Reshaping a helical minibinder against an F420-dependent oxidoreductase

The starting design is a 63-residue minibinder whose two helices lie across the strands and nearby loops of its target, a TIGR03668 family PPOX class F420-dependent oxidoreductase from the Terrabacteria group. All structures and binding effects here are computed predictions, not measurements.

Target: MHDARLTAARVARLATVDPDGRPHLVPIVFALDGNTLYSAVDRKPKRSQTLRRIENARARPDVTILVDHYEDEWSRLWWIRVRGRARVLDDGEERERALGLLQEKYPQYRDEPPDGPVLAVDVTEAREWTASATQPTTPGPERIDRS

Starting design: MSEKERALEAFAEAYTAAIRDALRMNGYDPNDPKNQARIEELVEAHMEEFEAFFNSLDDDDDS

A model of the two together, with the target as the first chain:
Amino acid sequence: MHDARLTAARVARLATVDPDGRPHLVPIVFALDGNTLYSAVDRKPKRSQTLRRIENARARPDVTILVDHYEDEWSRLWWIRVRGRARVLDDGEERERALGLLQEKYPQYRDEPPDGPVLAVDVTEAREWTASATQPTTPGPERIDRS
Amino acid sequence: MSEKERALEAFAEAYTAAIRDALRMNGYDPNDPKNQARIEELVEAHMEEFEAFFNSLDDDDDS
Repeated sequence: MHDARLTAARVARLATVDPDGRPHLVPIVFALDGNTLYSAVDRKPKRSQTLRRIENARARPDVTILVDHYEDEWSRLWWIRVRGRARVLDDGEERERALGLLQEKYPQYRDEPPDGPVLAVDVTEAREWTASATQPTTPGPERIDRS
Repeated sequence: MSEKERALEAFAEAYTAAIRDALRMNGYDPNDPKNQARIEELVEAHMEEFEAFFNSLDDDDDS
């Protein structure tokens, strides 16, 4: 998946479901490589939220990511919603490659690289909306990939 | 009717749809009242955190 908006976007929202069936939504930073989205364990003070997203993804790998863009000029708004299957990279060559991509995108990771797992999401479906290209709302169904 | 209100509604709907998708993909019913209440809570919290999160993006690497 290649989209200049996704390459430039800094933050996304990751939706997961925990082992008890409860949904969670957390902000993430990310980098793309082909059809895979990578997010490292964040260095935020809320360690439990970081562990929770990894635990959720191990137990229930079907996840959703929303990349959205908000600014005061409403004609420039957009979002992209991604469905994917998560893999947790505890070590190995793919993890190190993902960290390299994250370090290229986020200078904070160059000074203090993440030392936890990397979440890799293999994208299965994506949908988008842009304010400038669409009259809001044809009252038709949303596009959903059925395959 | 204002463009601002429509845009905020579109984003809230996008967050809602993302959470509903995750539930469905994992075999849960997003229309169960406990899930609907939780979805509303999560969406409201993220709409409130929107500005704070973006403002912290440039300086939130450490310290």

The binder's first helix makes most of the contacts, running from target Trp74 past Leu66 to Arg83. Its second helix rests against the target strand from Pro23 to Pro27. Each step mutates the working design, the best so far, and is compared with it.

Step 1 is Leu8Phe/Asp21Pro, in the first helix. Leu8 grazes target Tyr70, while Asp21 forms salt bridges with target Arg81 and Arg83. The calculation strongly disfavors the pair and finds no reliable binding pose. Proline removes the charge and a backbone hydrogen bond donor, which may be the larger problem. The start stays.

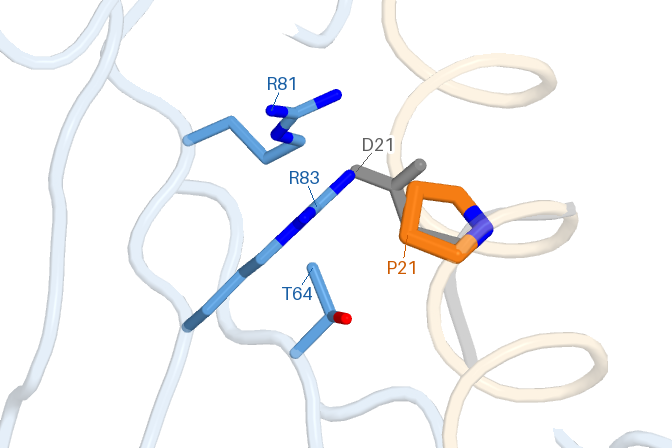
Asp21Pro near target Thr64, Arg81 and Arg83, with the old side chain gray, the new one orange and target residues blue. In every panel, a dashed line is a polar contact in that particular model; some don't hold up in repeat predictions, and the text doesn't count them.

Step 2 is Phe11Ala/His46Ser. Phe11 lies against target Asp68, His69, Tyr70 and Leu77, and His46 hydrogen-bonds to the target's Leu25 backbone. Predicted affinity is about the same, so neither is kept. Ala11 loses steady contact and Ser46 only brushes target Arg13 and Leu25. A new salt bridge from binder Glu49 to target Arg13 may compensate.

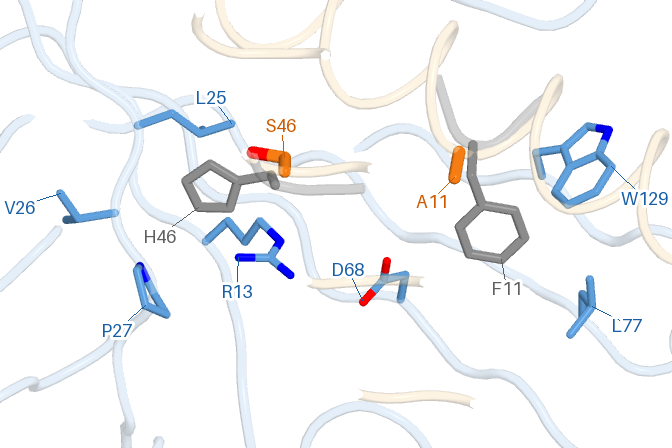
His46Ser and Phe11Ala, with target Arg13, Leu25, Asp68 and Leu77.

Step 3, Glu3Pro/Ala17Gly, changes a residue skimming target Trp74 and one resting on target Arg81. Computed binding goes down. Pro3 settles against Trp74, but binder Ala7 loses that ring, and Gly17 hardly reaches Arg81. Glycine's flexibility may also loosen the helix. Both are dropped.

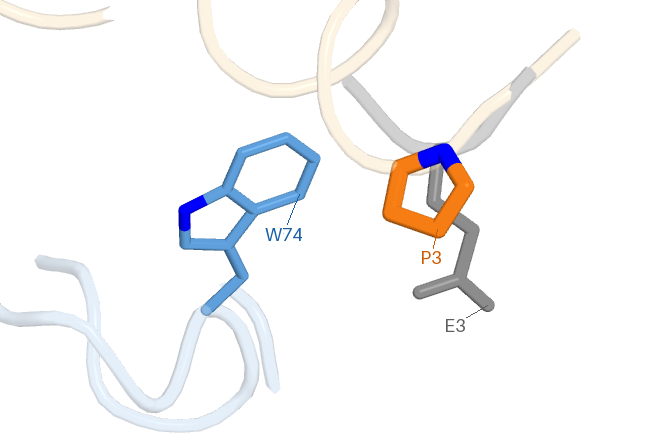
Glu3Pro beside target Trp74.

In step 4, Ala7Ser/Leu42Phe, the old alanine touches target Trp74 and the leucine covers target Pro23, His24 and Leu25. The predicted effect is strongly negative, with no dependable pose. A polar group by the tryptophan or a rigid ring against the strand could be responsible.

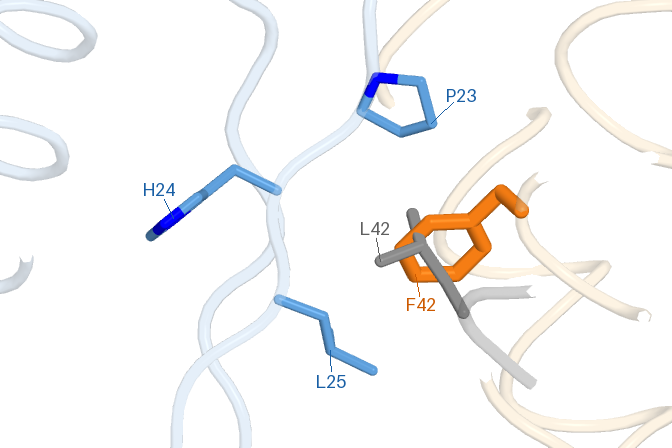
Leu42Phe with target Pro23, His24 and Leu25.

Step 5 is Asn26His/Asp61His. Asn26 contacts target Val17 and Arg60 and hydrogen-bonds to the target's Asp62 backbone, while Asp61, in the binder's tail, brushes target Gln108. This variant is predicted to bind far worse and cannot be placed with confidence. Histidine may be unable to reproduce the compact amide's fit.

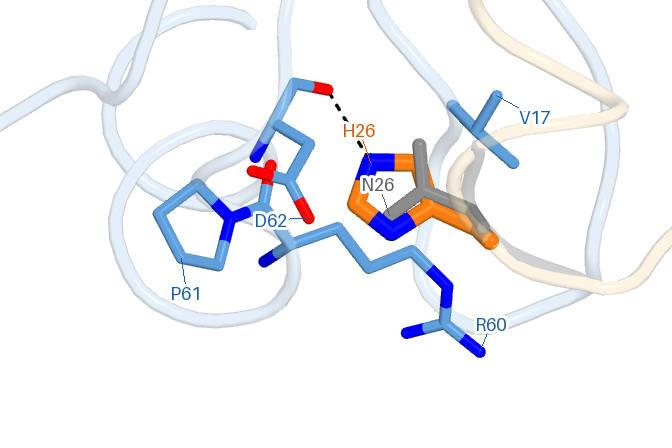
Asn26His among target Val17, Arg60, Pro61 and Asp62.

Step 6 is Tyr15Glu/Met25Phe. Tyr15 hydrogen-bonds to target Arg13 and Asp68 and leans on Leu66, and Met25 lies against target Asp62 and Arg83. Predicted affinity is lower. The pose shifts, and although Phe25 keeps the same neighbors, Glu15 loses the hydrogen bonds and brings negative charge near Asp68, a plausible cost. The start remains the working design.

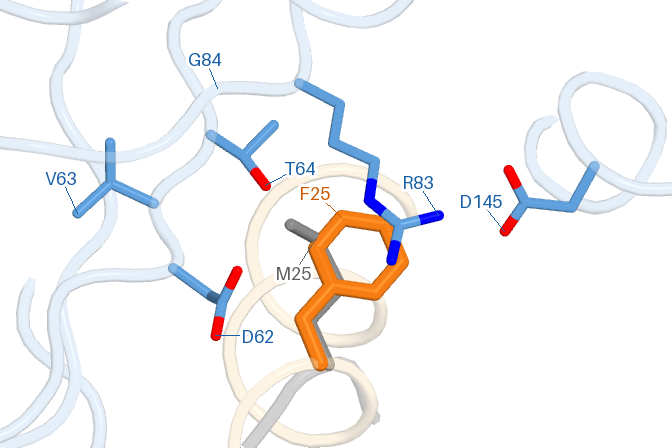
Met25Phe near target Asp62, Val63, Thr64 and Arg83.

Step 7, Ala10Phe/Leu57Lys, replaces two marginal contacts: Ala10 with target Trp79 and Trp129, and Leu57 with target Arg10, Val11 and Gln108. The calculation favors this pair. Phe10 spreads over target Leu77, Trp78, Trp79 and Trp129, and Lys57 forms a salt bridge with target Asp72. Covering an aromatic patch and pairing opposite charges could both help. Both mutations enter the working design.

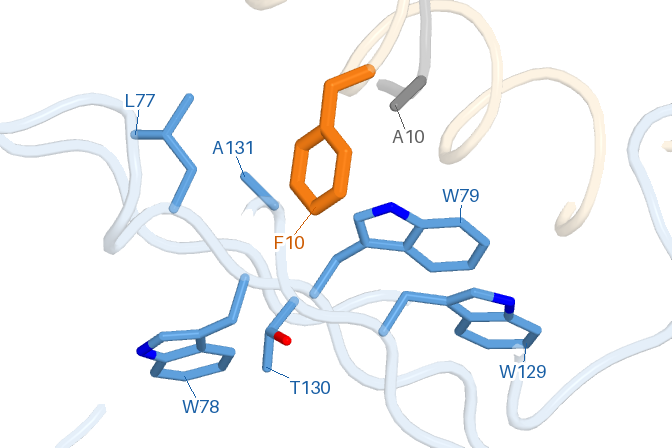
Ala10Phe with target Leu77, Trp78, Trp79 and Trp129.

Step 8 is Ala14Asn/Phe50His. Ala14 sits on target Leu66 and Trp79, and Phe50, in the second helix, on target Tyr70. Computed binding goes up, and both are carried forward. Asn14 keeps its neighbors and adds a hydrogen bond to target Asp68, while His50 only grazes target Arg13. Binder Phe10 trades target Trp78 and Trp79 for Asp68, so the gain may reflect a broader resettling.

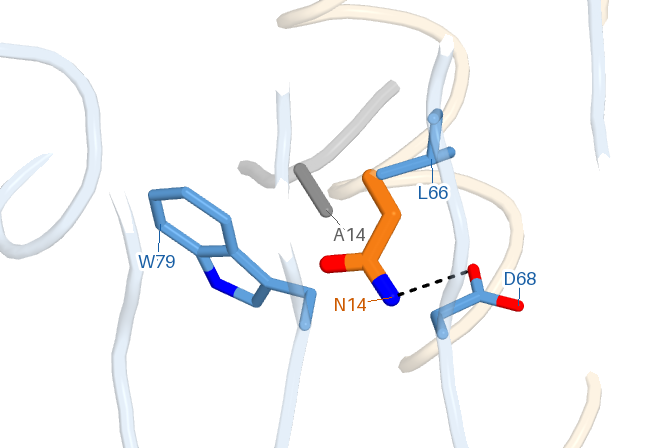
Ala14Asn with target Leu66, Asp68 and Trp79.

Step 9 is Phe10Leu/Arg20Tyr. Phe10 now touches target Asp68, His69, Tyr70, Leu77 and Trp129, whereas Arg20 has no lasting partner on the target. The result is predicted to bind worse and is set aside. Leu10 retains only Trp129, Tyr20 finds nothing, and binder Asn14 lets go of Asp68. Leucine probably covers too little of the patch.

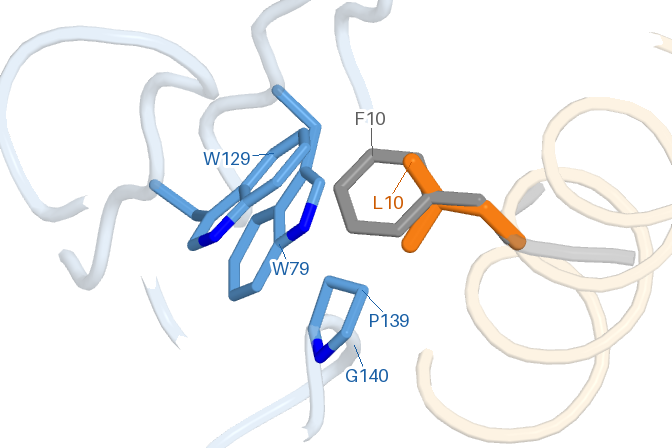
Phe10Leu near target Trp79 and Trp129, with the old binder laid onto the new pose.

Step 10, Asn14Asp/Ile19Leu, alters the amide bonded to target Asp68 and the isoleucine against target Pro23 and Leu25. Computed binding hardly changes, and the working design stands. Asp14 keeps its neighbors but swaps the hydrogen bond for a nearby like charge, and Leu19 holds only Leu25. Fit may matter more at position 14 than that bond.

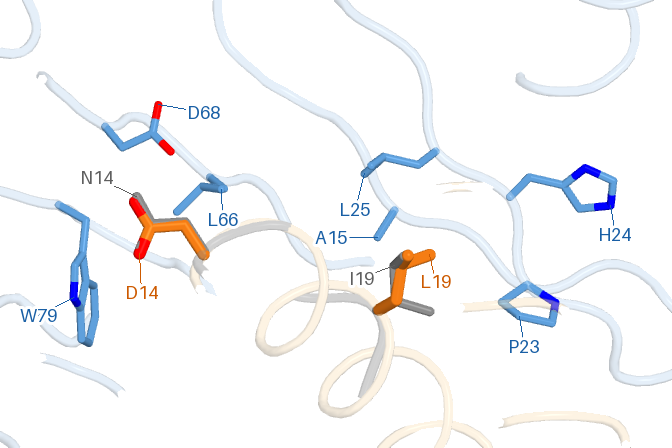
Asn14Asp and Ile19Leu, with target Pro23, Leu25, Leu66, Asp68 and Trp79.

Step 11 is Ala17Ile/Leu23Phe. Ala17 just reaches target Arg81, and Leu23 rests on target Pro23. The calculation disfavors the change. Ile17 gains firmer contact with Arg81 and Phe23 adds target Val17, but binder Ala22 and Arg38 lose their hydrogen bonds to target Thr64 and Pro23. The extra bulk may nudge the helices out of position.

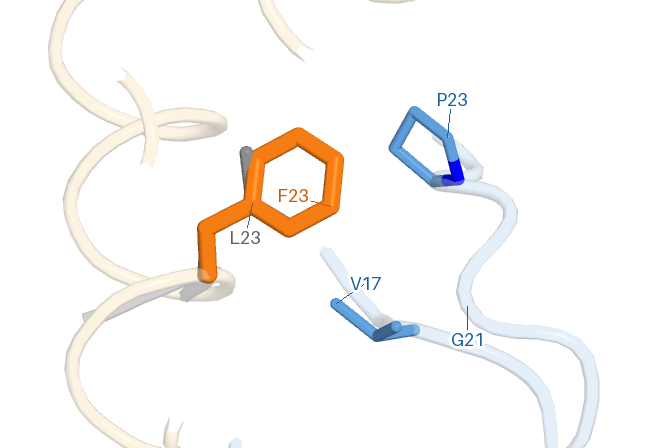
Leu23Phe with target Val17, Gly21 and Pro23.

Step 12 is Glu3Lys/Tyr28Leu. Glu3 makes a backbone hydrogen bond to target Tyr70 but sits near the like-charged target Asp72. Tyr28, in the binder's connecting loop, touches target Val17 and Gly21 and hydrogen-bonds to Arg60. Predicted affinity is higher. Lys3 keeps the backbone bond and forms a salt bridge with Asp72, while Leu28 retains only Gly21. Relief of repulsion is a likely contributor, though the mutations are not separated. Both join the working design.

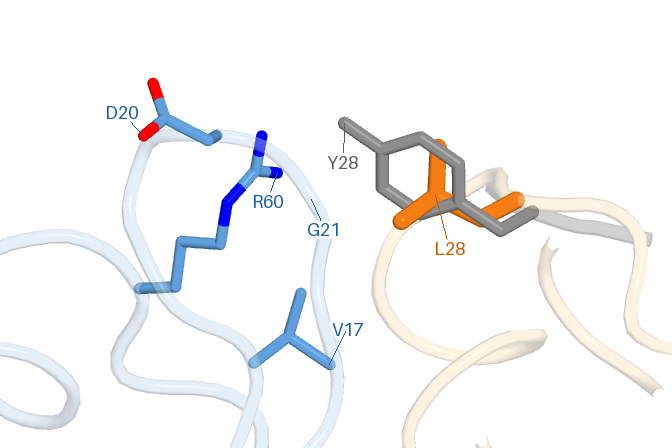
Tyr28Leu with target Val17, Asp20, Gly21 and Arg60.

In step 13, Ala18Trp/His46Glu, the alanine faces target Leu66 and the histidine hydrogen-bonds to target Arg13 and the Leu25 backbone. The predicted effect is negative. Trp18 reaches widely, from target Arg13 to Thr64 and Arg81, and Glu46 pairs with Arg13, yet binder Lys3 loses target Tyr70 and Asp72. A large central ring may lever the helix's end away. Neither is kept.

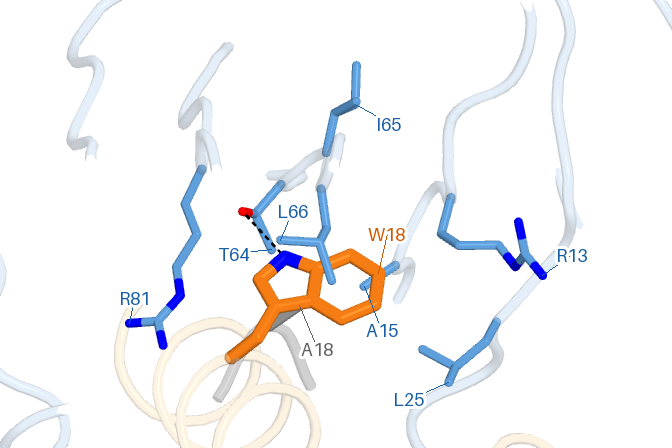
Ala18Trp among target Arg13, Leu25, Thr64, Leu66 and Arg81.

Step 14 combines Arg20Tyr/Leu42Phe. Arg20 has no steady target contact, and Leu42 lies on target Pro23 and His24. Computed binding goes down, so both are discarded. The new residues have the same target contacts as the old, which leaves the decline unexplained.

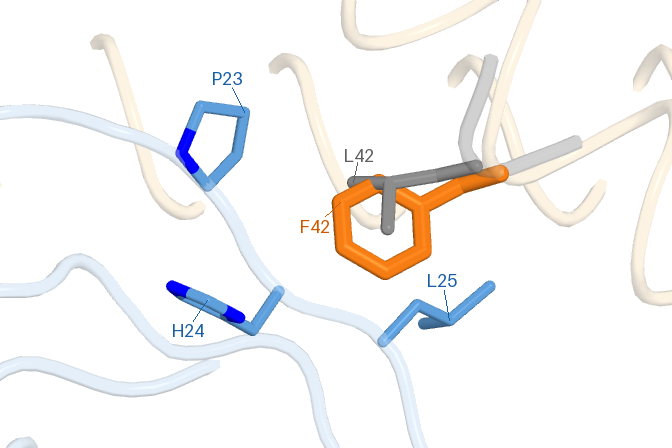
Leu42Phe against target Pro23, His24 and Leu25.

Step 15 is Phe10Asp/Ile19Ala, changing the ring that spans target Asp68 to Leu77 and Trp129, and the isoleucine on target Pro23 and Leu25. Predicted affinity is much lower. Asp10 merely grazes target Leu77, Ala19 scarcely meets target Ala15, and binder Lys3 loses target Tyr70 and Asp72. Stripping hydrophobic cover from both patches probably accounts for it.

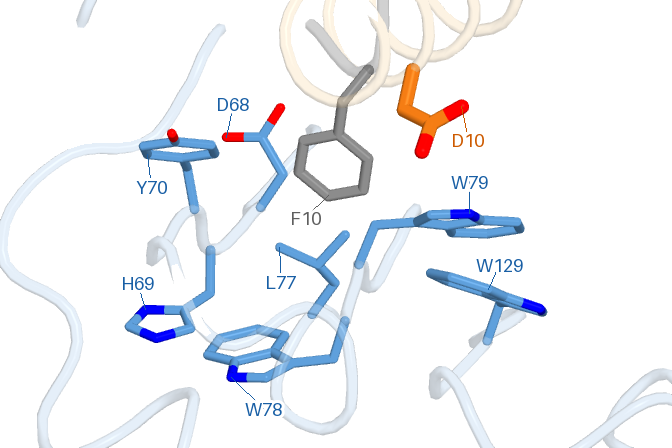
Phe10Asp with target Asp68, Tyr70, Leu77 and Trp129.

Step 16 is Lys3Asn/Arg20Trp. Lys3 holds target Tyr70 and Asp72, while Arg20 remains unengaged. The predicted effect is neutral, and the working design stays. Asn3 keeps the backbone bond and hydrogen-bonds to target Asp72 and Trp74, while Trp20 finds no steady partner. A neutral donor appears able to replace the salt bridge.

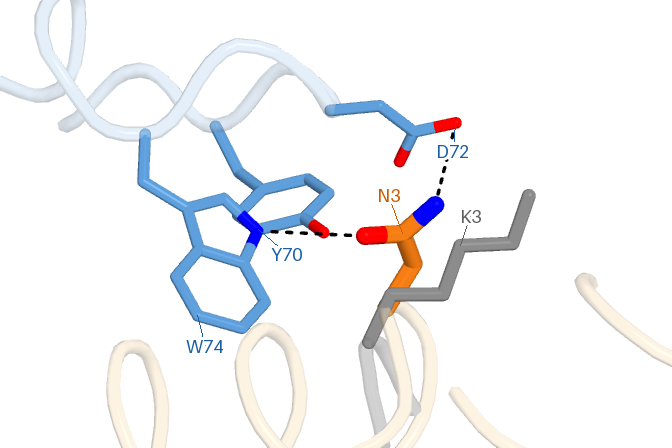
Lys3Asn with target Tyr70, Asp72 and Trp74.

The best design is therefore the one from step 12, carrying Glu3Lys/Ala10Phe/Ala14Asn/Tyr28Leu/Phe50His/Leu57Lys. It is predicted to bind far better than the start, with a confidently modelled interface.

Final design: MSKKERALEFFAENYTAAIRDALRMNGLDPNDPKNQARIEELVEAHMEEHEAFFNSKDDDDDS

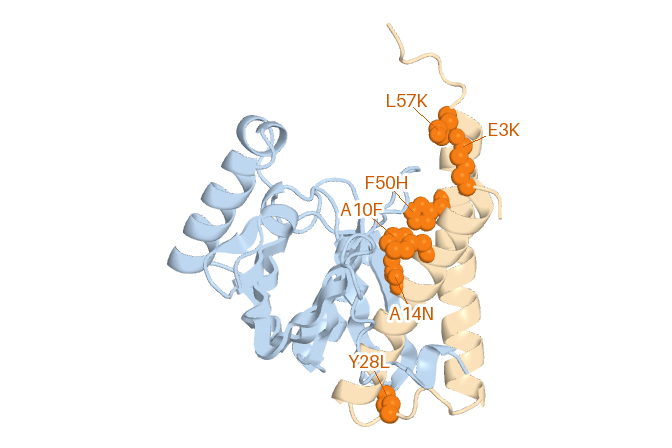
The whole final complex, with the target pale blue, the binder pale orange and side chains that differ from the start as orange spheres.

Since the mutations come in pairs, the lessons for single positions are inferences. The predictions favor an aromatic ring at binder position 10, against target Tyr70, Leu77 and Trp129, and lysine or asparagine at position 3, facing target Asp72. Position 14 accepts asparagine or aspartate beside target Leu66 and Trp79, and position 19 suits isoleucine or leucine over target Leu25.

The favored designs also retain binder Tyr15 by target Arg13, Asp21 between target Arg81 and Arg83, Asn26 at the target's Asp62 backbone, and Leu42 on target Pro23. Binder Phe11 and His46 appear more negotiable, at least in the starting design. The calculations argue against proline or glycine in the first helix, acids at binder positions 10 and 15, and added bulk at 17, 18, 23 and 42, even where a larger side chain touches more of the target.